# Fitting a minibinder to an RNA 2',3'-cyclic phosphodiesterase

A tryptophan, with its broad double ring, lies on one of the strands that form this site on an RNA 2',3'-cyclic phosphodiesterase from Bacillaceae. The site also holds phenylalanines and loops bearing lysine and arginine. The binder is a helical protein of 86 residues. None of the designs here has been made or assayed, and every structure and binding effect is a computed prediction.

Target sequence: MKKNTHYFIAIPLPSEIKQYYSLWQTDLKRLAPYKQWTHPSDFHITLKFLGNMNDNQLKELDHKLQYISTLQPFTMQIGKLGSFGNQTSPRVLWLGVEHHRNLLNLQKQVEKLAEKIGFPKEKRQYNPHITLAKKWKDPSISLPMEPLKQRYQGQYKELFVNQVVIYQINPKQSPKYKCIRTYPLRGE

Starting binder: MTFEEKLQAAKAEARRLMRDALEQIRRSGLKSEKALRMRDAVIDAFERGMRQLRALKPGDNIEVQSDRIEDIIAWAEYDIQQAKAQ

Backbone model:
């Protein structure tokens, strides 16, 4: 029967990088009271949120994303703890991602290809990141975030970007993202 | 909570977050074309997200669309803070 399933296009992270940042989460969970912590297997860098997608759109997107193989793989840095929201009870905790020119170009190309099959461009400028946690649990608890960010200062990892994936979202599962398609960057 | 109660809660939260983001832009004193684009991006994200929430039926997952709206607004608020630092 018809399934209302959501999808997005992303850069996946290797298991060693997921494991590394899962250790950050273990430490951070002791200090910051978030309702939702991203499962380490779900760590990713979003390129384009698609939302609901039917089978014909998936087939057409799959054809268009073959273009990814013409792009050169590249290495970029990830790291730096960031937050957003109230300075002592921020709504979101995230890992920074380098605004590498090849990443920004990759995102632009993915967005153009998705637009051709009916997924409109975002008006907001792309801000790459990896979400660690969301939704501050208790507004009566206050935590100065700057000492926390300084704890992880200077701890960067290099990420070799050699593929793009389509994730299907299964929100009642943990982990909730299932890779249904992979598109390598080959420089061909 | 029932599907309808969860849906109304998600809509209410999205409205609150949009209002907060727009108020931050207003209070920022940013009157440049950049500030206007930030307002437009917040409104566009909210309107698209609300359309998606309104299209959901019982059995559909609300959290994906609610989280999407919250993410876009959170990052718009981040952009405002970065623009103020310049």
């Amino acid at each position: 029967m018809k399934k209302n399933t959501h999808y997005f296009i992303a850069i996946p992270l290797p298991s060693e990088i997921k494991q590394y940042y899962s250790l950050w989460q273990t430490d951070l969970k002791r200090l910051a009271p978030y309702k939702q912590w991203t499962h380490p297997s779900d760590f990713h860098i979003t390129l384009k949120f698609l939302g609901n997608m039917n089978d014909n759109q998936l087939k057409e997107l799959d054809h268009k994303l073959q273009y990814i193989s013409t792009l050169q793989p590249f290495t970029m840095q990830i790291g730096k703890l960031g937050s957003f929201g109230n300075q002592t009870s921020p709504r979101v905790l995230w890992l920074g991602v380098e605004h590498h020119r090849n990443l920004l170009n990759l995102q632009k190309q993915v967005e153009k290809l998705a637009e051709k099959i009916g997924f409109p461009k975002e008006k907001r400028q792309y801000n790459p990141h990896i979400t660690l946690a969301k939704k501050w649990k208790d507004p009566s608890i206050s935590l100065p975030m700057e000492p926390l960010k300084q704890r992880y200062q200077g701890q960067y990892k290099e990420l070799f970007v050699n593929q793009v994936v389509i994730y299907q979202i299964n929100p009642k599962q943990s982990p909730k993202y299932k890779c249904i398609r992979t598109y390598p960057l080959r420089g061909e | 909570m029932t599907f309808e109660e969860k849906l109304q809660a998600a809509k209410a939260e999205a409205r609150r977050l949009m209002r907060d983001a727009l108020e931050q832009i207003r209070r920022s004193g940013l009157k440049s074309e950049k500030a206007l684009r930030m307002r437009d991006a917040v409104i566009d994200a909210f309107e698209r997200g609300m359309r998606q929430l309104r299209a959901l039926k019982p059995g559909d997952n609300i959290e994906v669309q609610s989280d999407r709206i919250e993410d876009i607004i959170a990052w718009a608020e981040y952009d405002i803070q970065q623009a103020k630092a310049q």

The binder's third helix supplies most of the starting interface, meeting target residues that include F49, F84 and W94. Its second helix lies against the target loop from P120 to R124. Each step makes one replacement in the best design so far and is compared with that design.

## 1. Y78F

The binder's Y78, in the third helix, rests against the target's F84 and W94. Phenylalanine removes its hydroxyl group, and computed binding stays about the same. The new ring meets the same aromatic partners, which suggests that the hydroxyl adds little here. Tyrosine stays.

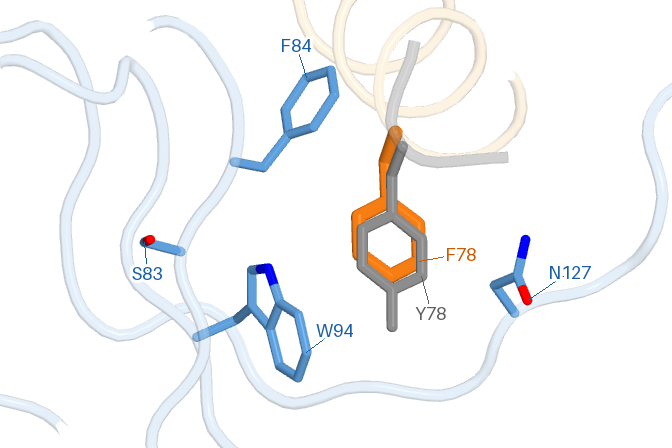
Y78F beside target S83, F84, W94 and N127, with the old side chain in gray, the new one in orange and target residues in blue. Throughout, dashed lines are the polar contacts of just the one model drawn; the text follows the consensus of the predictions, so the two can differ.

## 2. R48K

In the binder's second helix, R48 touches the target's P120 and hydrogen-bonds to the backbone of K121. With lysine in its place, the design is about as likely to bind, by the model. K48 reproduces those contacts, so either long, positive side chain seems able to serve. The replacement is not kept.

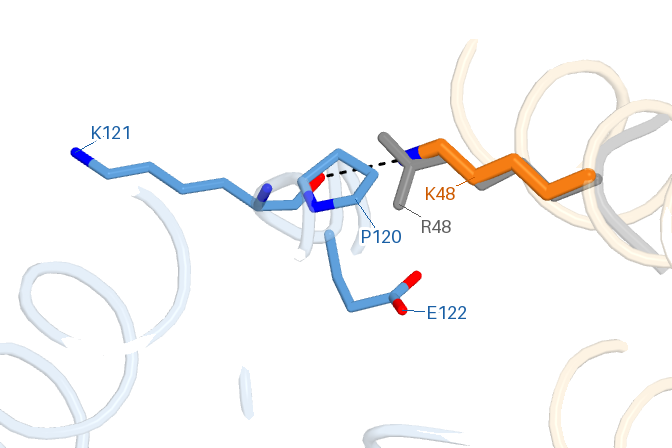
R48K with target P120, K121 and E122.

## 3. Q81H

Q81, late in the binder's third helix, only grazes the target's F84 and G85. Histidine leaves computed binding essentially level. It finds no lasting partner, although the binder's R48 gains a hydrogen bond to the backbone of target P120. There was probably little contact to lose, and glutamine remains.

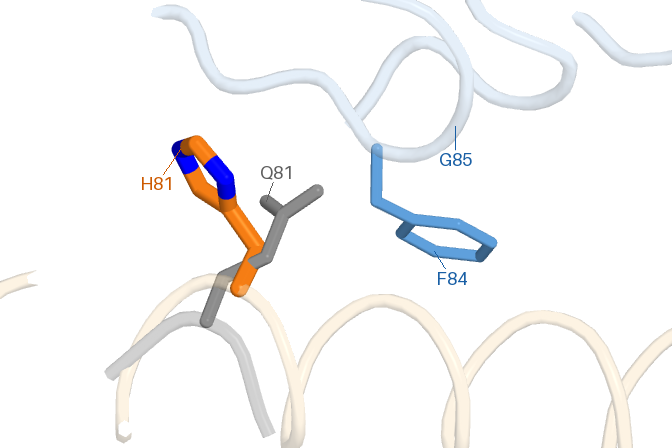
Q81H near target F84 and G85.

## 4. D44S

The binder's D44, in the second helix, lies against the target's K123 and close to the like charge of E122. Changing it to serine makes no clear difference to computed binding. S44 still touches K123 and removes the pairing of negative charges, while the binder's D60 loses its close fit against target N4. Any repulsion from E122 may be too mild to matter, and aspartate is retained.

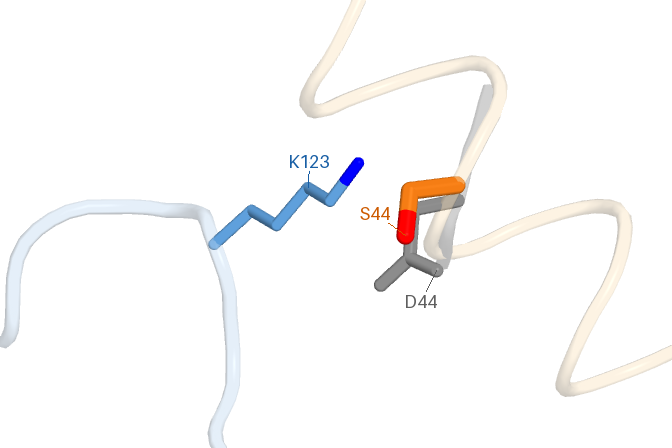
D44S next to target K123.

## 5. A41S

A41, also in the binder's second helix, nestles against the target's K123 and R124. Serine adds a hydroxyl, and the model finds binding neither more nor less likely. S41 only brushes those residues, so the snugger contact of alanine appears to be worth little. The design is left as it was.

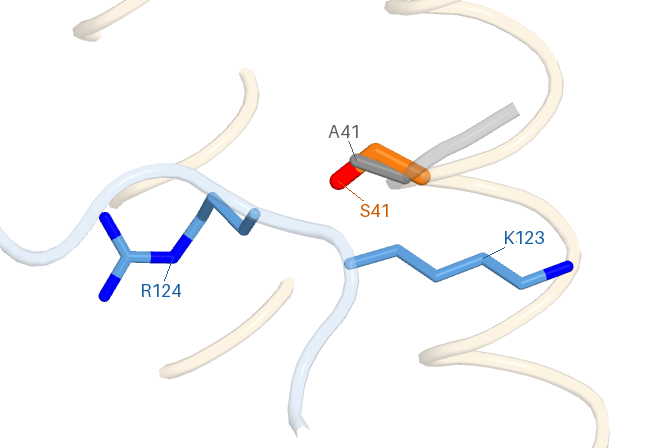
A41S with target K123 and R124.

## 6. E77A

From the binder's third helix, E77 leans on the target's F84 and forms a salt bridge with R91. Computed binding holds steady when it is cut back to alanine. A77 has no persistent contact, but the binder's E70 now pairs with R91. One acid may be standing in for another. Glutamate stays at 77.

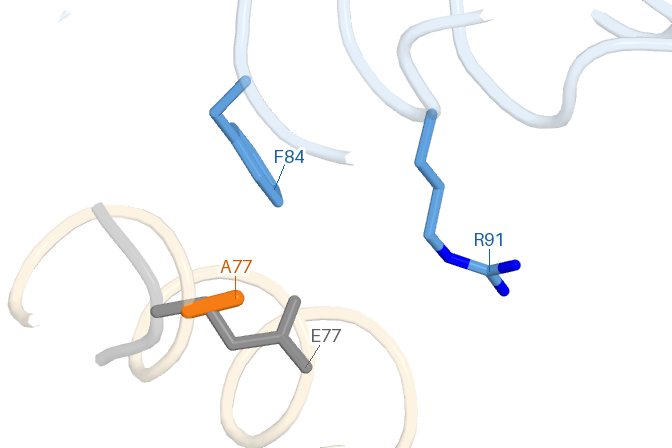
E77A near target F84 and R91.

## 7. Q81N

The binder's Q81, in faint contact with target F84 and G85, is shortened to asparagine. Computed binding goes down. N81 has no steady partner, and the binder's A41 loses touch with target R124. Histidine also lacked a partner and cost nothing apparent, so local contacts do not explain the drop. Asparagine's poorer fit to helices could contribute. The replacement is discarded.

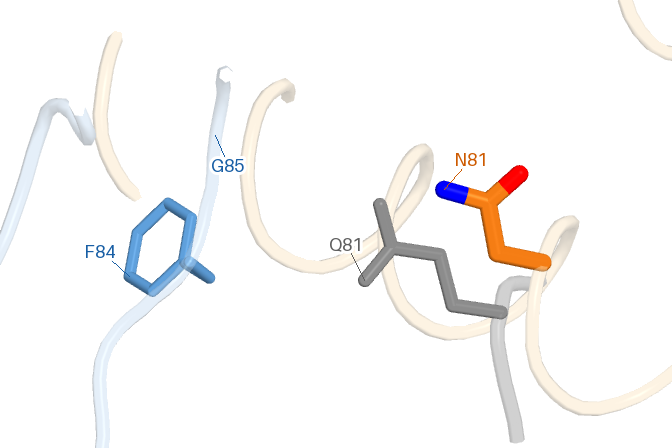
Q81N near target F84 and G85.

## 8. L56K

L56 sits in the binder's loop before the third helix, just skimming the target's N4. When it becomes lysine, computed binding goes up sharply. K56 hydrogen-bonds to the target's H6 and N52, probably because its long, flexible chain carries an amino group to polar partners that leucine cannot engage.

Other contacts shift as well. The binder's Q65 gives up its hydrogen bond to H6. At target R124, the binder's W75 loses contact, I72 gains it, and R68 brings a like charge close. This becomes the best design so far.

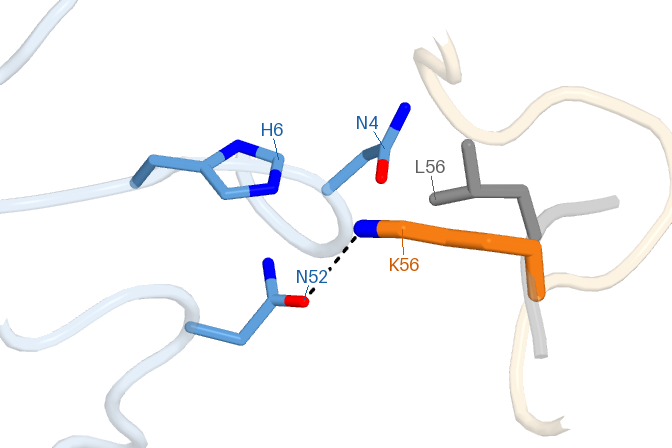
L56K with target N4, H6 and N52.

## 9. V42Y

V42, in the binder's second helix, has no regular contact with the target. Tyrosine at this position makes the design more likely to bind, by the model. Y42 lies against the target's R124, and the binder's D44 gains a salt bridge with K123. The larger residue appears to span a gap that valine cannot, and an aromatic ring is a good partner for arginine's flat, charged end. V42Y is carried forward with L56K.

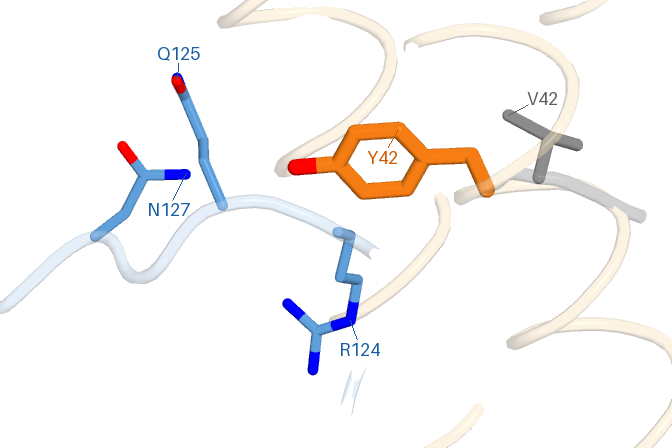
V42Y beside target R124, Q125 and N127.

## 10. Y42D

The binder's new Y42, resting against target R124, is exchanged for aspartate. Computed binding goes down. D42 does form a salt bridge with R124, as does the binder's D79, and W75 returns to that arginine. However, the binder's I72 leaves R124 and its N61 leaves target P171, among other shifts. The broad ring seems to suit this position better than a short acid, whose exposed salt bridge must compete with water. Tyrosine is retained.

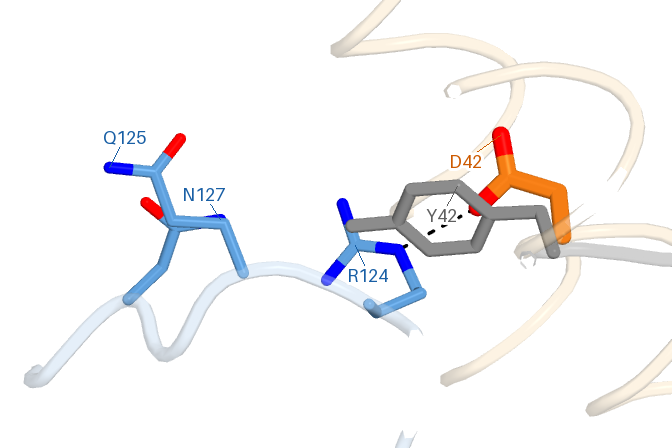
Y42D beside target R124, Q125 and N127.

## 11. K56A

The binder's loop residue K56, hydrogen-bonded to target H6 and N52, is trimmed to alanine. The design is far less likely to bind, by the model. A56 makes no lasting contact, and no other contacts change. Since leucine and alanine both fall well short of lysine, the benefit probably comes from lysine's reach and polar tip, and not merely from removing leucine. K56 stays.

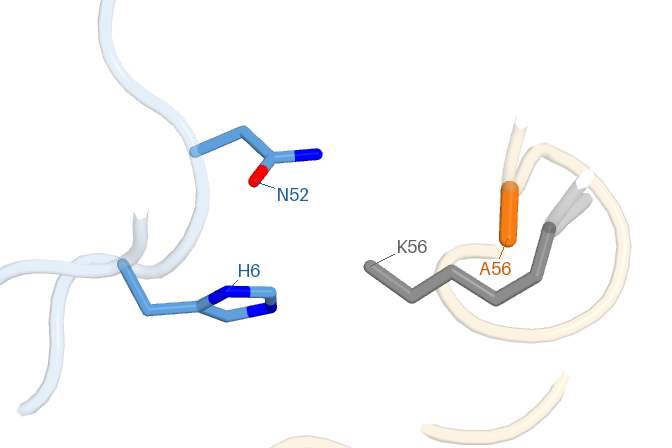
K56A with target H6 and N52.

## 12. D79V

In the best design so far, D79 of the binder's third helix hydrogen-bonds to the target's Q125 and N127 and lies against Q125. With valine there, computed binding goes down. V79 holds no target residue, and the contacts of binder I72 with target R124 and binder W75 with target W94 disappear. Valine cannot accept hydrogen bonds from these amides, and its branched shape is less suited to a helix, either of which may explain the loss. Aspartate is kept.

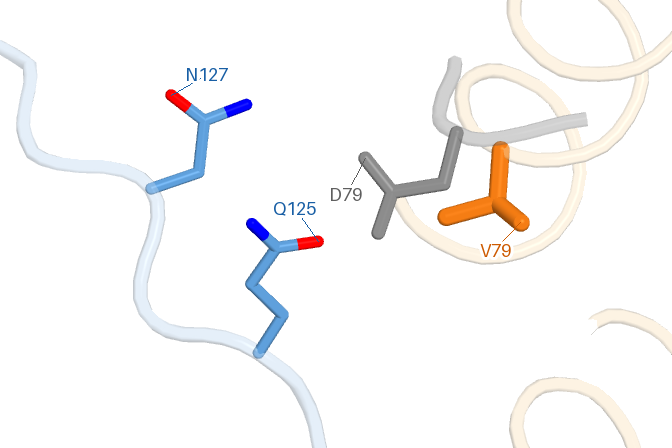
D79V near target Q125 and N127.

## 13. W75E

The binder's W75, in the third helix, spreads across the target's F84, W94, N127 and H129. Glutamate takes its place, and computed binding goes up. E75 still touches F84 and N127, hydrogen-bonds to N127 and forms a salt bridge with R124. Elsewhere, the binder's D67 pairs with target R91, and the backbone of its A74 hydrogen-bonds to that of target G85.

A slimmer side chain may let the helix settle more closely, as that backbone bond hints. This step alone cannot separate the effect of size from that of charge. W75E joins the best design so far.

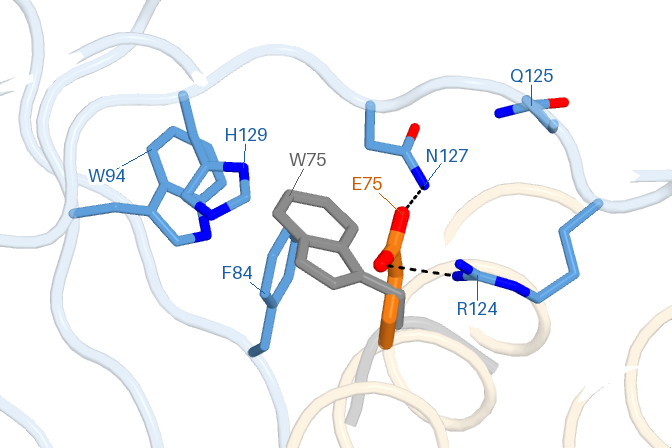
W75E among target F84, W94, R124, Q125, N127 and H129.

## 14. D44E

The binder's D44, which now both touches target K123 and forms a salt bridge with it, is lengthened to glutamate. By the model, the likelihood of binding hardly moves. E44 preserves the same interactions, perhaps because the flexible lysine can accommodate either length. Aspartate remains.

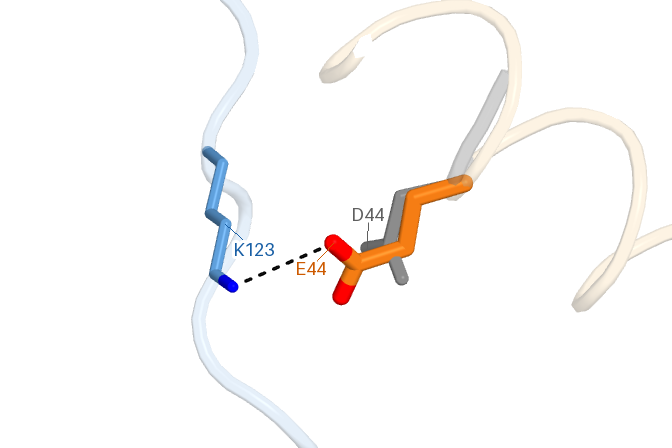
D44E next to target K123.

## 15. D71Q

D71, in the binder's third helix, forms salt bridges with the target's R91 and K134. Neutral glutamine gives about the same computed binding. Q71 makes only glancing contact with target F84, V92 and H129. The binder's other acids rearrange: E70 pairs with target K135 and stops lying against R91, while E77 gains a salt bridge to R91 and D67 loses its own. This reshuffling may make up for the missing charge. The replacement is not adopted.

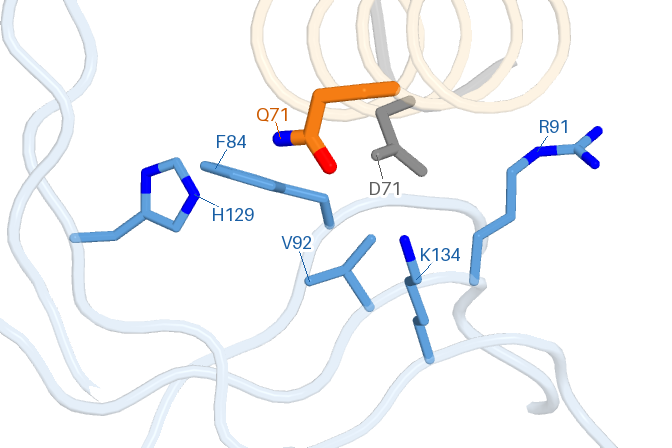
D71Q with target F84, R91, V92, H129 and K134.

## 16. E75M

The binder's E75, which touches target F84, hydrogen-bonds to N127 and pairs with R124, is changed to methionine. Computed binding is roughly unchanged, even though M75 keeps only the contact with F84. Glutamate's polar bonds therefore look dispensable, and its advantage over tryptophan more plausibly comes from being slender and flexible, as methionine also is. Glutamate stays.

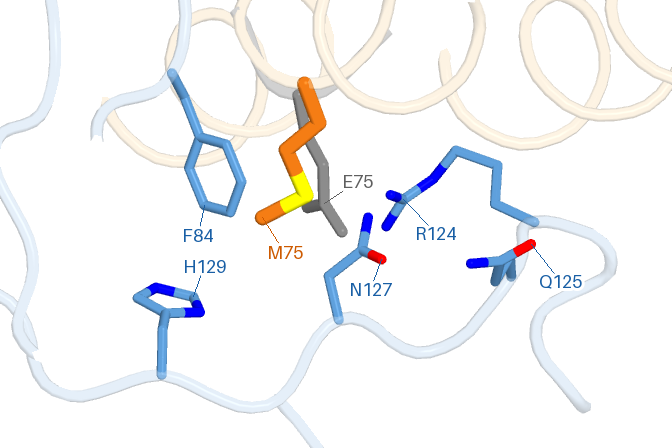
E75M among target F84, R124, Q125, N127 and H129.

## What the target asks of a binder

The best design overall carries V42Y, L56K and W75E, and by the model it is far more likely to bind than the starting design.

Final binder: MTFEEKLQAAKAEARRLMRDALEQIRRSGLKSEKALRMRDAYIDAFERGMRQLRAKKPGDNIEVQSDRIEDIIAEAEYDIQQAKAQ

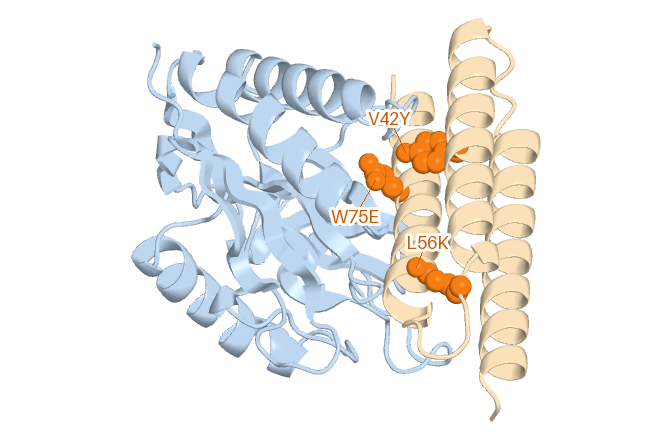
The whole final complex, with the target in pale blue, the binder in pale orange and the side chains that differ from the start as orange spheres.

The predictions most strongly favor lysine at binder position 56, reaching the target's H6 and N52. They also favor tyrosine at 42 against target R124, a slender residue such as glutamate or methionine at 75 beside target F84, and a hydrogen-bonding residue such as aspartate at 79 near target N127.

Around these positions, the modelled interface relies on the binder's third helix. V64 fits against target H6, F49, I169 and P171, and A74 meets F84 and the G85 backbone, though neither was varied. At 78, tyrosine and phenylalanine serve about equally against target F84 and W94. The binder's D67, E70 and D71 face the target's positive R91, K134 and K135, but individual salt bridges appear replaceable, since removing the acid at 71, or earlier at 77, changes little. Binder positions 41, 44 and 48 tolerate the modest changes tried.

The predictions weigh against leucine or alanine at 56, valine or aspartate at 42, tryptophan at 75, valine at 79 and asparagine at 81. On this surface, they favor side chains with the right reach and shape over simply adding bulk or another charge pair.